Substitutions in a minibinder against a CULT domain-containing protein

The target is a CULT domain-containing protein from Caenorhabditis, and the sequence may cover just one domain of it.

Target sequence: MWFLLLLACFLNVNARHVGEILCRQCGASLTRQSELINITGVDRNQLQYEYDFPLAGKTTKVHVLTNPEGHKFHVFGAKTAHLHFHGTPQSQATWYPGYKWTICLCRSCSRHMGWYFEPEKTTELDEEKKSFIGLVLENVITADYVDTLTKVPDF

Starting minibinder sequence: SPDPNTPAGRRALREEARVRLKVLLRKLGQAEAKLEKSDSPKKKEPLAEIRQIMAGFKKRLAQL

Predicted starting complex, target first:
């Protein structure tokens, strides 16, 4: 009885993993392919370079950015993600002019996942800026990326 | 969808995570085994990456 219910649950969970973006450290689900966006408005003076990356089967723009301490990040965007927001919003050294940022951590293992960017000001006449999540590409993994690892490359 | 604001929902989310980790660990183990058999010296970096990911997933799985 229970193992038949577990088998059905197992098959459903496997089907629901398609298109998920996971924490690379613990496998917690952060967001989905349908939530991926191309971030606009990056500070061109801080952008080292940018490129397109196939992430969960969706070509997504990646910004390569450095913080004031010299740490380099490959940042991609999502509309929403399951994250823990750590601390208060800050404006200093923002990569996206007009946005304040809040550190975001994995809810399960507290690994740094990126930042929540929200407009520093909102006026009734402003229609242009929406909040977004910037995720650290190096700190995520996708189910289809794991599938490619099972097809051992000819190195 | 399990409700994260209830004990039953949190329990269901943990079981979903457990199942997900077991599936991913099986796939990673298959890739590890195949790469270990390769004679290419270029296998070192991807093999180390796979093992690091597996170690983290195993640690999390033991905590669930």
């Amino acid at each position: 009885m229970w193992f038949l219910l577990l088998l059905a649950c197992f098959l459903n969970v496997n089907a629901r993993h398609v298109g998920e973006i996971l924490c690379r450290q613990c496998g917690a689900s952060l967001t989905r392919q349908s939530e991926l966006i191309n971030i606009t408005g990056v500070d061109r003076n801080q952008l080292q370079y940018e490129y397109d990356f196939p992430l969960a089967g969706k070509t997504t723009k990646v910004h390569v950015l450095t913080n004031p301490e010299g740490h380099k990040f490959h940042v991609f965007g999502a509309k929403t993600a399951h994250l823990h927001f750590h601390g208060t919003p800050q404006s200093q050294a923002t990569w996206y002019p007009g946005y304040k940022w809040t550190i975001c951590l994995c809810r399960s293992c507290s690994r740094h996942m990126g930042w929540y960017f929200e407009p520093e000001k909102t006026t009734e006449l402003d229609e242009e800026k929406k909040s977004f999540i910037g995720l650290v590409l190096e700190n995520v993994i996708t189910a289809d990326y794991v599938d490619t690892l099972t097809k051992v490359p000819d190195f | 969808s399990p409700d994260p604001n209830t004990p039953a929902g949190r329990r269901a989310l943990r079981e979903e995570a457990r199942v997900r980790l077991k599936v991913l660990l099986r796939k990673l183990g298959q890739a590890e085994a195949k790469l270990e058999k390769s004679d290419s010296p270029k296998k070192k970096e991807p093999l180390a990456e796979i093992r690091q990911i597996m170690a983290g997933f195993k640690k999390r799985l033991a905590q669930l």

All structures here are computed, and every verdict on binding is a prediction drawn from a modelled interface, not a measurement.

Round 1 changes the binder's Leu21 to Phe and Glu49 to Asn. Leu21, in helix 1, rests against target Gly27, while Glu49, in helix 2, forms a salt bridge with target Arg24. Should this pair be carried forward?

Result: No; it is predicted to undermine binding severely, and the starting design remains the incumbent, the best so far. The variant has no reliable placement on the target. Added bulk or the lost charge pair could be responsible.

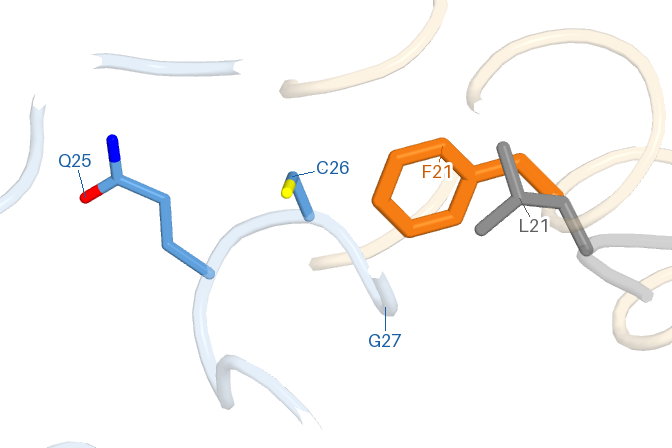
Leu21 to Phe near target Gln25, Cys26 and Gly27, with the old side chain gray, the new one orange and target residues blue. Throughout, dashed lines are the polar contacts of just the one model drawn; a bond that most other predictions lack is treated as absent in the text.

Round 2 makes Leu21 to Phe alone, again replacing the leucine that meets target Gly27. True or false: the variant is predicted to bind less well than the incumbent.

Result: True, far less well, again with no dependable docking. This substitution suffices for the loss, so Asn49 remains unjudged. Glycine lets a partner come close to the target's backbone, which may leave little room for a rigid ring.

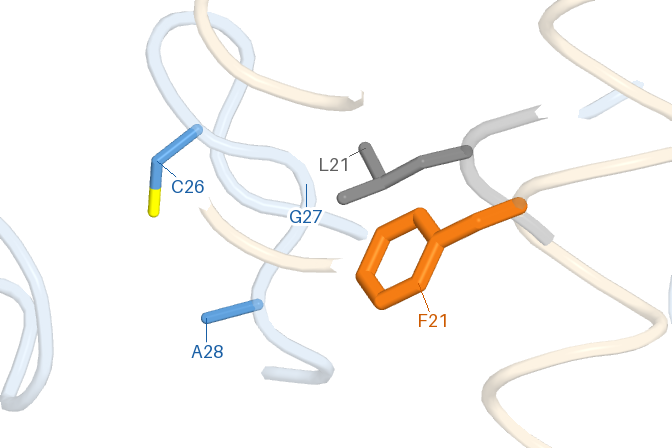
Leu21 to Phe near target Cys26, Gly27 and Ala28.

Round 3 tries Leu28 to Asn and Phe57 to Asp. Leu28, in helix 1, touches target Val146, and Phe57, in helix 2, covers Cys26 and Gly27 in a target loop. Briefly, what happens to predicted binding?

Result: It is badly impaired, and the modelled complex becomes uncertain. Both substitutions put polar groups where nonpolar ones sat, which probably makes burial costly, though their shares cannot be separated.

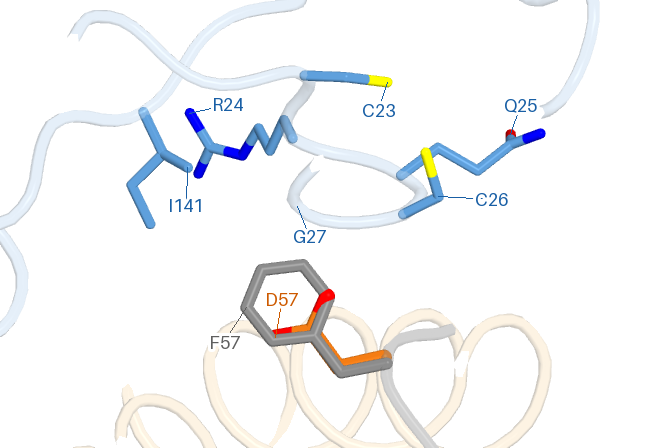
Phe57 to Asp, laid onto the earlier design's pose, near target Arg24, Cys26, Gly27 and Ile141.

Round 4 changes Val23 to Thr, at a helix 1 position with no lasting hold on the target. Does predicted binding get worse or better?

Result: Most likely neither, so the incumbent stays. Threonine is about the size of valine and presumably falls equally short of the target. Elsewhere, binder Arg60 gains a hydrogen bond to target Ser108, without evident benefit.

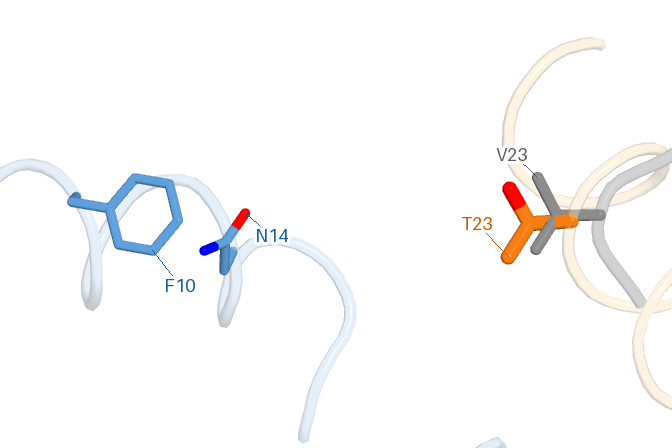
Val23 to Thr near target Phe10 and Asn14.

Round 5 tries Val23 to Phe at that same unengaged position. Would this variant be expected to bind more weakly than the incumbent, or more strongly?

Result: More strongly, most likely, and it becomes the incumbent. Phe23 lies against Asn14 in a target helix. The larger side chain seems to span a gap that valine and threonine leave open.

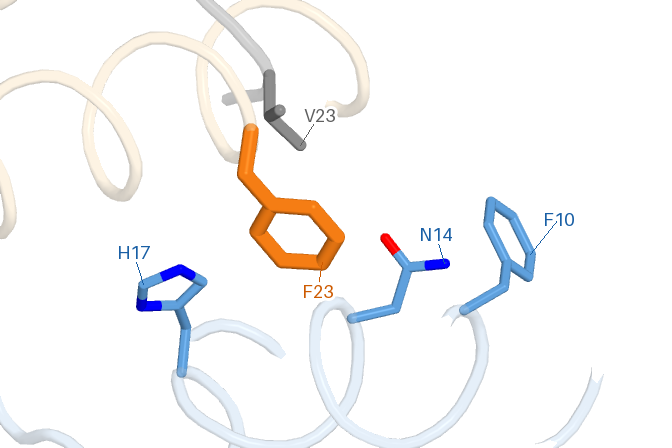
Val23 to Phe near target Phe10, Asn14 and His17.

Round 6 combines Leu28 to Phe with Phe57 to Ile. The outgoing leucine meets target Val146, and the outgoing ring meets target Cys26 and Gly27. Should these substitutions be kept?

Result: No; computed binding falls sharply, and no trustworthy arrangement emerges. Both new residues are hydrophobic, so that property alone is not enough. Shape probably matters at one or both sites.

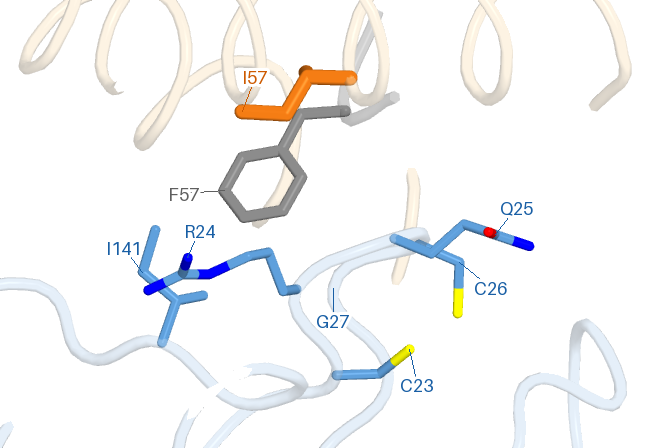
Phe57 to Ile near target Arg24, Cys26, Gly27 and Ile141.

Round 7 changes Arg20 to Phe in helix 1. The arginine leans on target His17 and Leu22, makes a salt bridge with target Glu20 and hydrogen-bonds to the backbone of target Gly27. True or false: predicted binding drops below the incumbent's.

Result: True, far below. Phe20 keeps the His17 and Leu22 contacts but can make neither polar bond, a plausible cost in this arrangement. Binder Phe23 and Arg60 gain contacts with target Phe10 and Ala28 respectively, while binder Glu49 stops nestling against target Arg24.

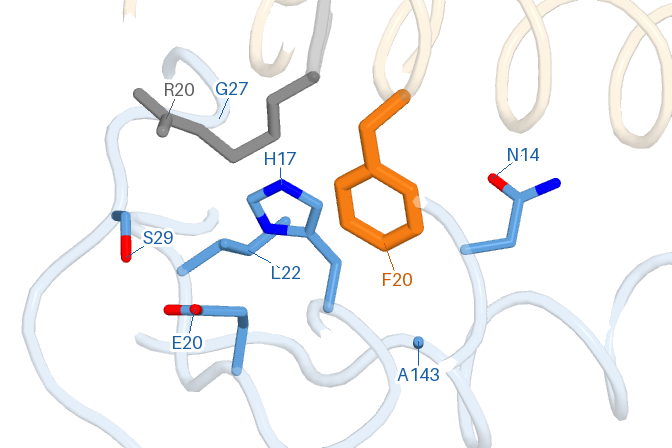
Arg20 to Phe near target His17, Glu20, Leu22 and Gly27.

Round 8 pairs Arg20 to Phe with Gln30 to Arg. Arg20 has the contacts just described, while Gln30, also in helix 1, has no regular partner on the target. In brief, what is the predicted effect on binding?

Result: It improves, and this variant takes over as incumbent. Phe20 now sits against Asn14, His17 and Val18 in the target helix, and binder Glu16 gains contacts with target Val13 and His17, including a hydrogen bond to the latter. Only Arg30 distinguishes this design from round 7, yet it does not engage the target, so its contacts cannot explain the reversal. The ring's value evidently depends on context.

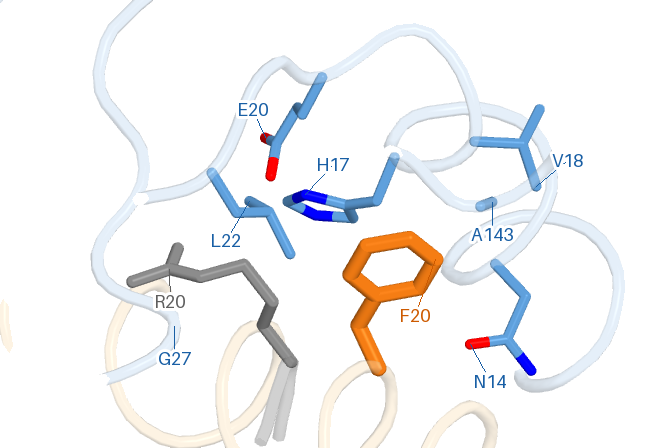
Arg20 to Phe near target Asn14, His17, Val18 and Glu20.

Round 9 makes Glu49 to Lys and Phe57 to Leu. Glu49 pairs with target Arg24 and hydrogen-bonds to target Tyr145, while Phe57 covers target Cys26, Gly27 and Ile141. Is binding predicted to get worse or better?

Result: Much worse, most likely. Lys49 only grazes target Tyr145 and Leu149, and Leu57 only brushes target Leu22, Gly27 and Ile141. Helix 1 contacts rearrange too, with binder Glu16 losing its hydrogen bond to target His17. A positive charge near the target's Arg24 and a smaller side chain over its loop may both contribute.

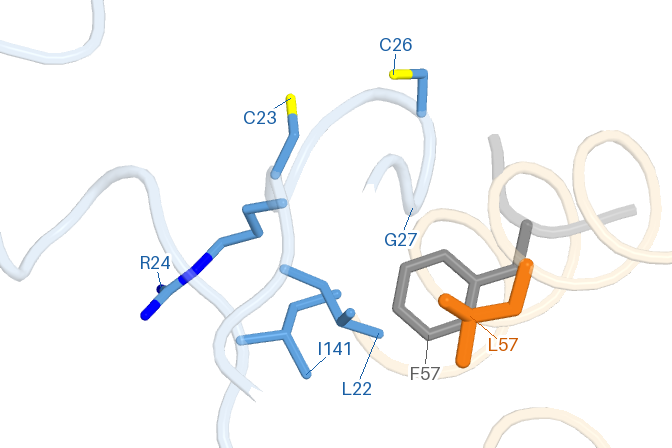
Phe57 to Leu near target Leu22, Cys26, Gly27 and Ile141.

Round 10 tries Lys27 to Arg and Leu35 to Asn, both in helix 1. Lys27 lies along target Val146 and Thr150 and forms a salt bridge with target Asp147. Leu35 meets Val152 and Phe155 near the end of the target chain. Would predicted binding be weaker or stronger?

Result: Weaker, most likely, so both are dropped. Arg27 retains the salt bridge without the other contacts, and Asn35 hardly reaches target Leu149. Lost nonpolar contact at either site could account for the decline.

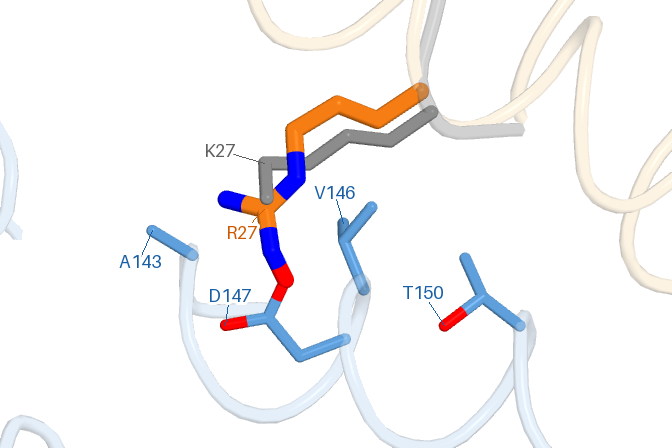
Lys27 to Arg near target Ala143, Val146, Asp147 and Thr150.

Round 11 returns to Leu21 to Phe, now in an incumbent whose Leu21 only skims target Gly27. Should the substitution be adopted here?

Result: No; it is predicted to weaken binding greatly. This time the complex holds together in the model, with Phe21 against target Leu22. However, binder Glu16 lets go of target His17, and binder Phe20 trades target Asn14 for Ala143. Despite other new contacts, fitting the ring seems to disturb its neighbours.

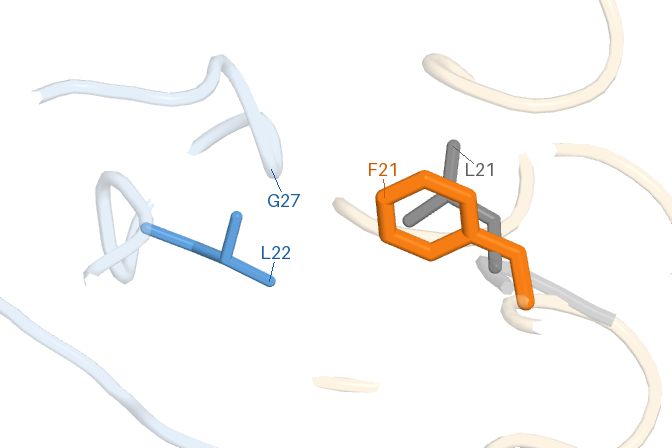
Leu21 to Phe near target Leu22 and Gly27.

Round 12 changes Phe20 to Ala and Ser40 to Leu. Phe20 touches target Asn14, His17 and Val18, and Ser40, in the loop between the binder's helices, touches target Phe155. True or false: the variant is expected to bind less well.

Result: True, far less well, with no convincing docked structure. Alanine probably leaves a gap where the ring was, but the altered loop could also be at fault.

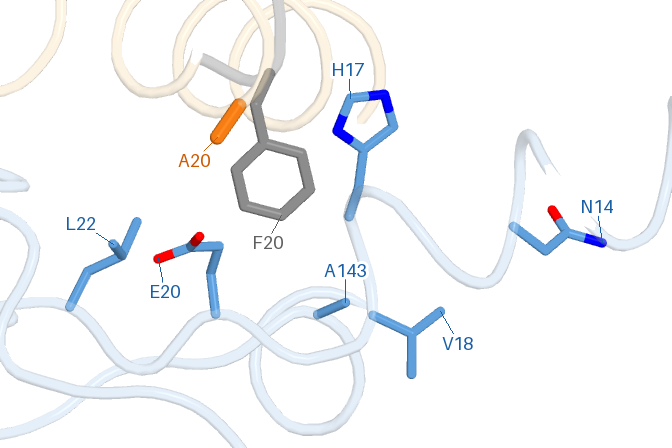
Phe20 to Ala near target Asn14, His17 and Val18.

Round 13 makes Lys34 to Leu and Leu35 to Asp in helix 1. Lys34 hydrogen-bonds to the backbone of target Val152, and Leu35 rests on target Val152 and Phe155. Briefly, how does modelled binding respond?

Result: It is impaired. Leu34 touches target Thr150 but its side chain cannot hydrogen-bond, and Asp35 finds no stable partner. Binder Leu24, Lys27 and Ser40 also lose contacts. Together with round 10, this suggests that position 35 prefers a nonpolar residue, although neither round isolates it.

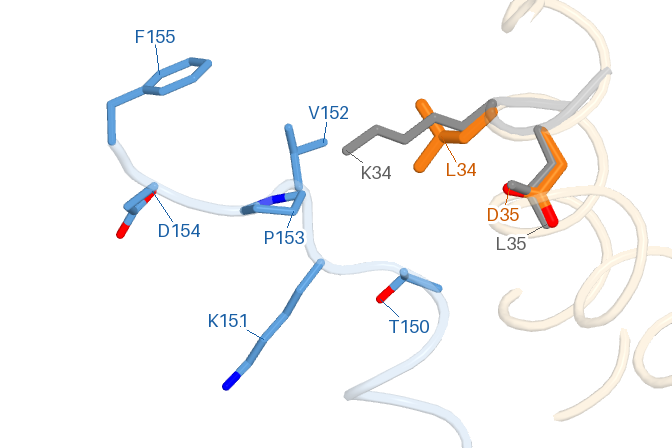
Lys34 to Leu and Leu35 to Asp near target Thr150, Val152 and Phe155.

Round 14 changes Leu24 to Glu. This helix 1 leucine sits against Ala143 and Val146 in a target helix. Does predicted binding worsen or improve?

Result: It most likely worsens a great deal, and the binder's position becomes unclear. Glutamate would bring a charge onto a nonpolar patch, with the target's negative Asp147 nearby, which probably explains the loss.

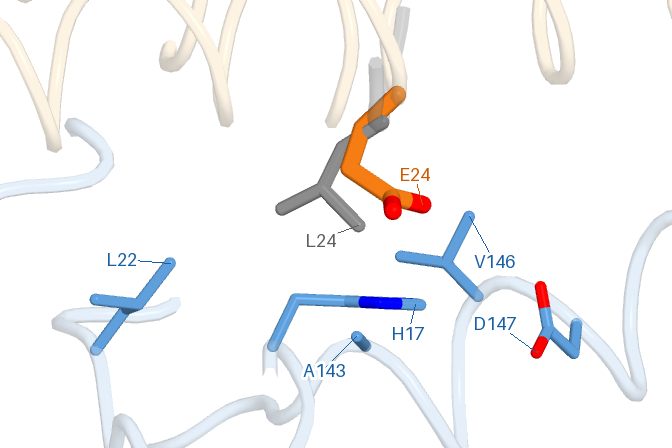
Leu24 to Glu near target Ala143, Val146 and Asp147.

Round 15 tries Phe57 to Tyr and Arg60 to Tyr in helix 2. Phe57 meets target Cys26, Gly27 and Ile141. Arg60 runs along target Cys26, Gly27 and Ala28 and hydrogen-bonds to target Ser108. Would the variant be predicted to bind more weakly or more strongly?

Result: Far more weakly, most likely, with no credible placement. An extra hydroxyl at 57 may crowd the target loop, and a stiff ring at 60 may not follow arginine's path. Either could be enough.

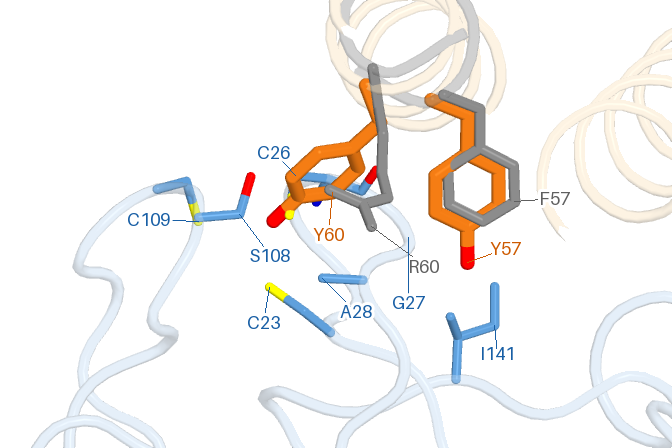
Phe57 to Tyr and Arg60 to Tyr, laid onto the earlier design's pose, near target Cys26, Gly27, Ala28 and Ser108.

Round 16 makes only Arg60 to Glu, replacing the residue that spans target Cys26 to Ala28 and bonds to target Ser108. Should it go forward?

Result: No; predicted binding suffers heavily, and the docking is again unresolved. Glutamate is shorter, oppositely charged and unable to donate a hydrogen bond, so the site probably depends on arginine's reach, its charged tip or both.

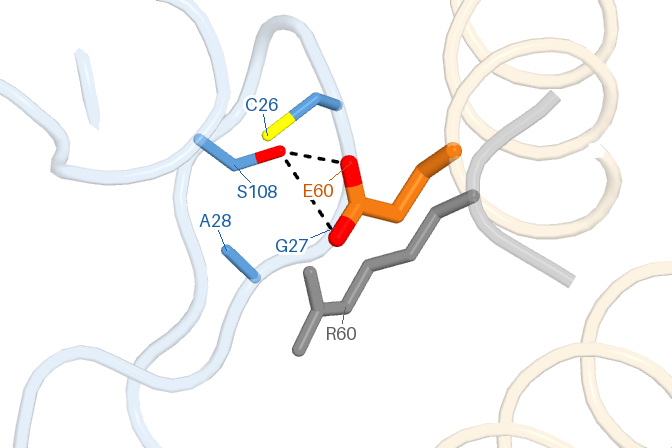
Arg60 to Glu near target Cys26, Gly27, Ala28 and Ser108.

Round 17 combines Glu16 to Ala with Leu24 to Met. Glu16, in helix 1, touches target Val13, forms a salt bridge with target Arg16 and hydrogen-bonds to target His17. Leu24 meets target Ala143 and Val146. True or false: computed binding falls short of the incumbent's.

Result: True, it falls short, and the binder shifts on the target. Ala16 has no persistent contact, and Met24 trades target Val146 for Leu22. Binder Val19 loses target Phe10 and Val13, and binder Phe20 loses target Asn14, though other contacts appear. Removing a polar anchor may let helix 1 slide, but methionine could also move it.

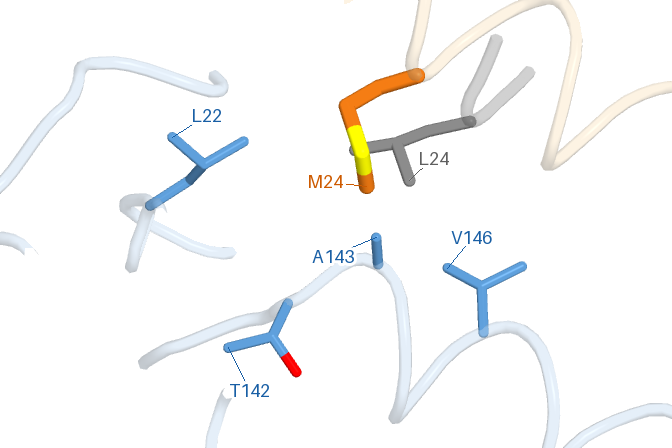
Leu24 to Met near target Leu22, Ala143 and Val146.

Round 18 makes Leu35 to Phe and Glu49 to Asp. Leu35 touches target Val152 and Phe155, while Glu49 lies against target Arg24, pairs with its charge and hydrogen-bonds to target Tyr145. In short, what is predicted for binding?

Result: It improves, giving a new incumbent. Phe35 keeps both of leucine's partners, and Asp49 keeps the salt bridge but not the Tyr145 bond. Nearby, binder Leu24 loses target Val146, and binder Lys27 trades target Thr150 for closer contact with Asp147. The larger ring may cover its patch better, but the contacts show no obvious gain and neither substitution can take sole credit.

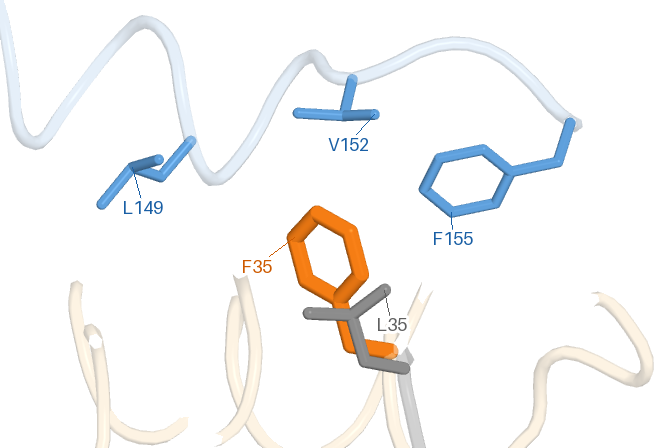
Leu35 to Phe near target Leu149, Val152 and Phe155.

Round 19 tries Pro46 to Lys and Ile50 to Val in helix 2. Pro46 makes no consistent contact in the incumbent, and Ile50 rests against target Leu149. Is binding expected to get worse or better?

Result: Better, most likely, and both are kept. Lys46 reaches target Asp154, while Val50 only grazes target Leu149. That leucine now meets binder Phe35, which leaves target Phe155, and its backbone accepts a hydrogen bond from binder Lys34. Contacts with target Thr150 are lost. A positive charge near Asp154, the removal of a helix proline or the rearrangement around Leu149 could each help.

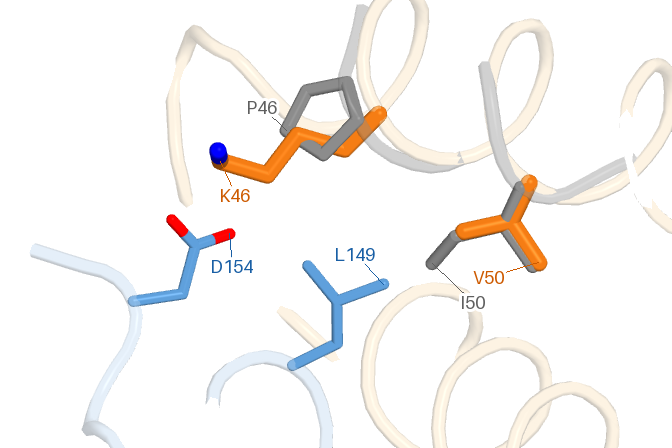
Pro46 to Lys and Ile50 to Val near target Leu149 and Asp154.

This last incumbent is the best design overall, with a confidently modelled interface and predicted binding far better than the start's. It carries Arg20 to Phe, Val23 to Phe, Gln30 to Arg, Leu35 to Phe, Pro46 to Lys, Glu49 to Asp and Ile50 to Val.

Final minibinder sequence: SPDPNTPAGRRALREEARVFLKFLLRKLGRAEAKFEKSDSPKKKEKLADVRQIMAGFKKRLAQL

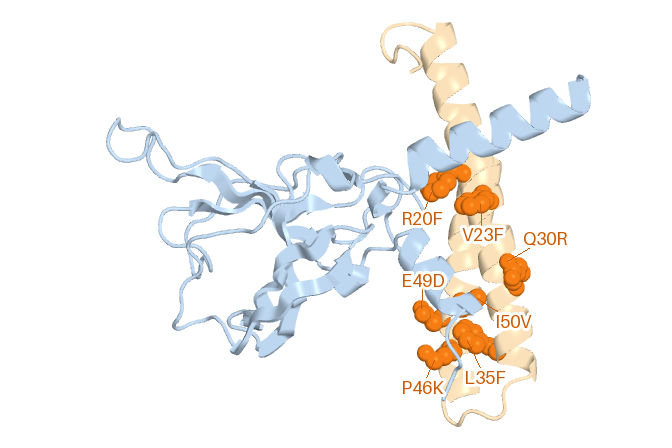
The whole final complex, with the target pale blue, the binder pale orange and side chains that differ from the start as orange spheres.

Along the target helix from Phe10 to Val18, the predictions favor binder rings at 23 and 20, the latter only when accompanied by Arg30. Binder Val19 adds nonpolar contact, and binder Glu16 supplies an acidic partner for target Arg16 and His17. Against the target stretch from Ala143 to Asp154, they favor binder leucines at 24 and 28, a large nonpolar residue at 35, and lysines at 27, 34 and 46, facing the target's Asp147, backbone and Asp154 respectively. At the target loop from Arg24 to Ala28, they favor an acidic binder residue at 49, along with binder Ile53, Phe57 and Arg60.

The clearest things to avoid in the binder, each predicted to be costly by itself, are phenylalanine at 21 and glutamate at 24 or 60. Paired substitutions also argue, less firmly, against replacing Phe57 or Leu28, shrinking 16 or 20 to alanine, making 35 polar or reversing the charge at 49.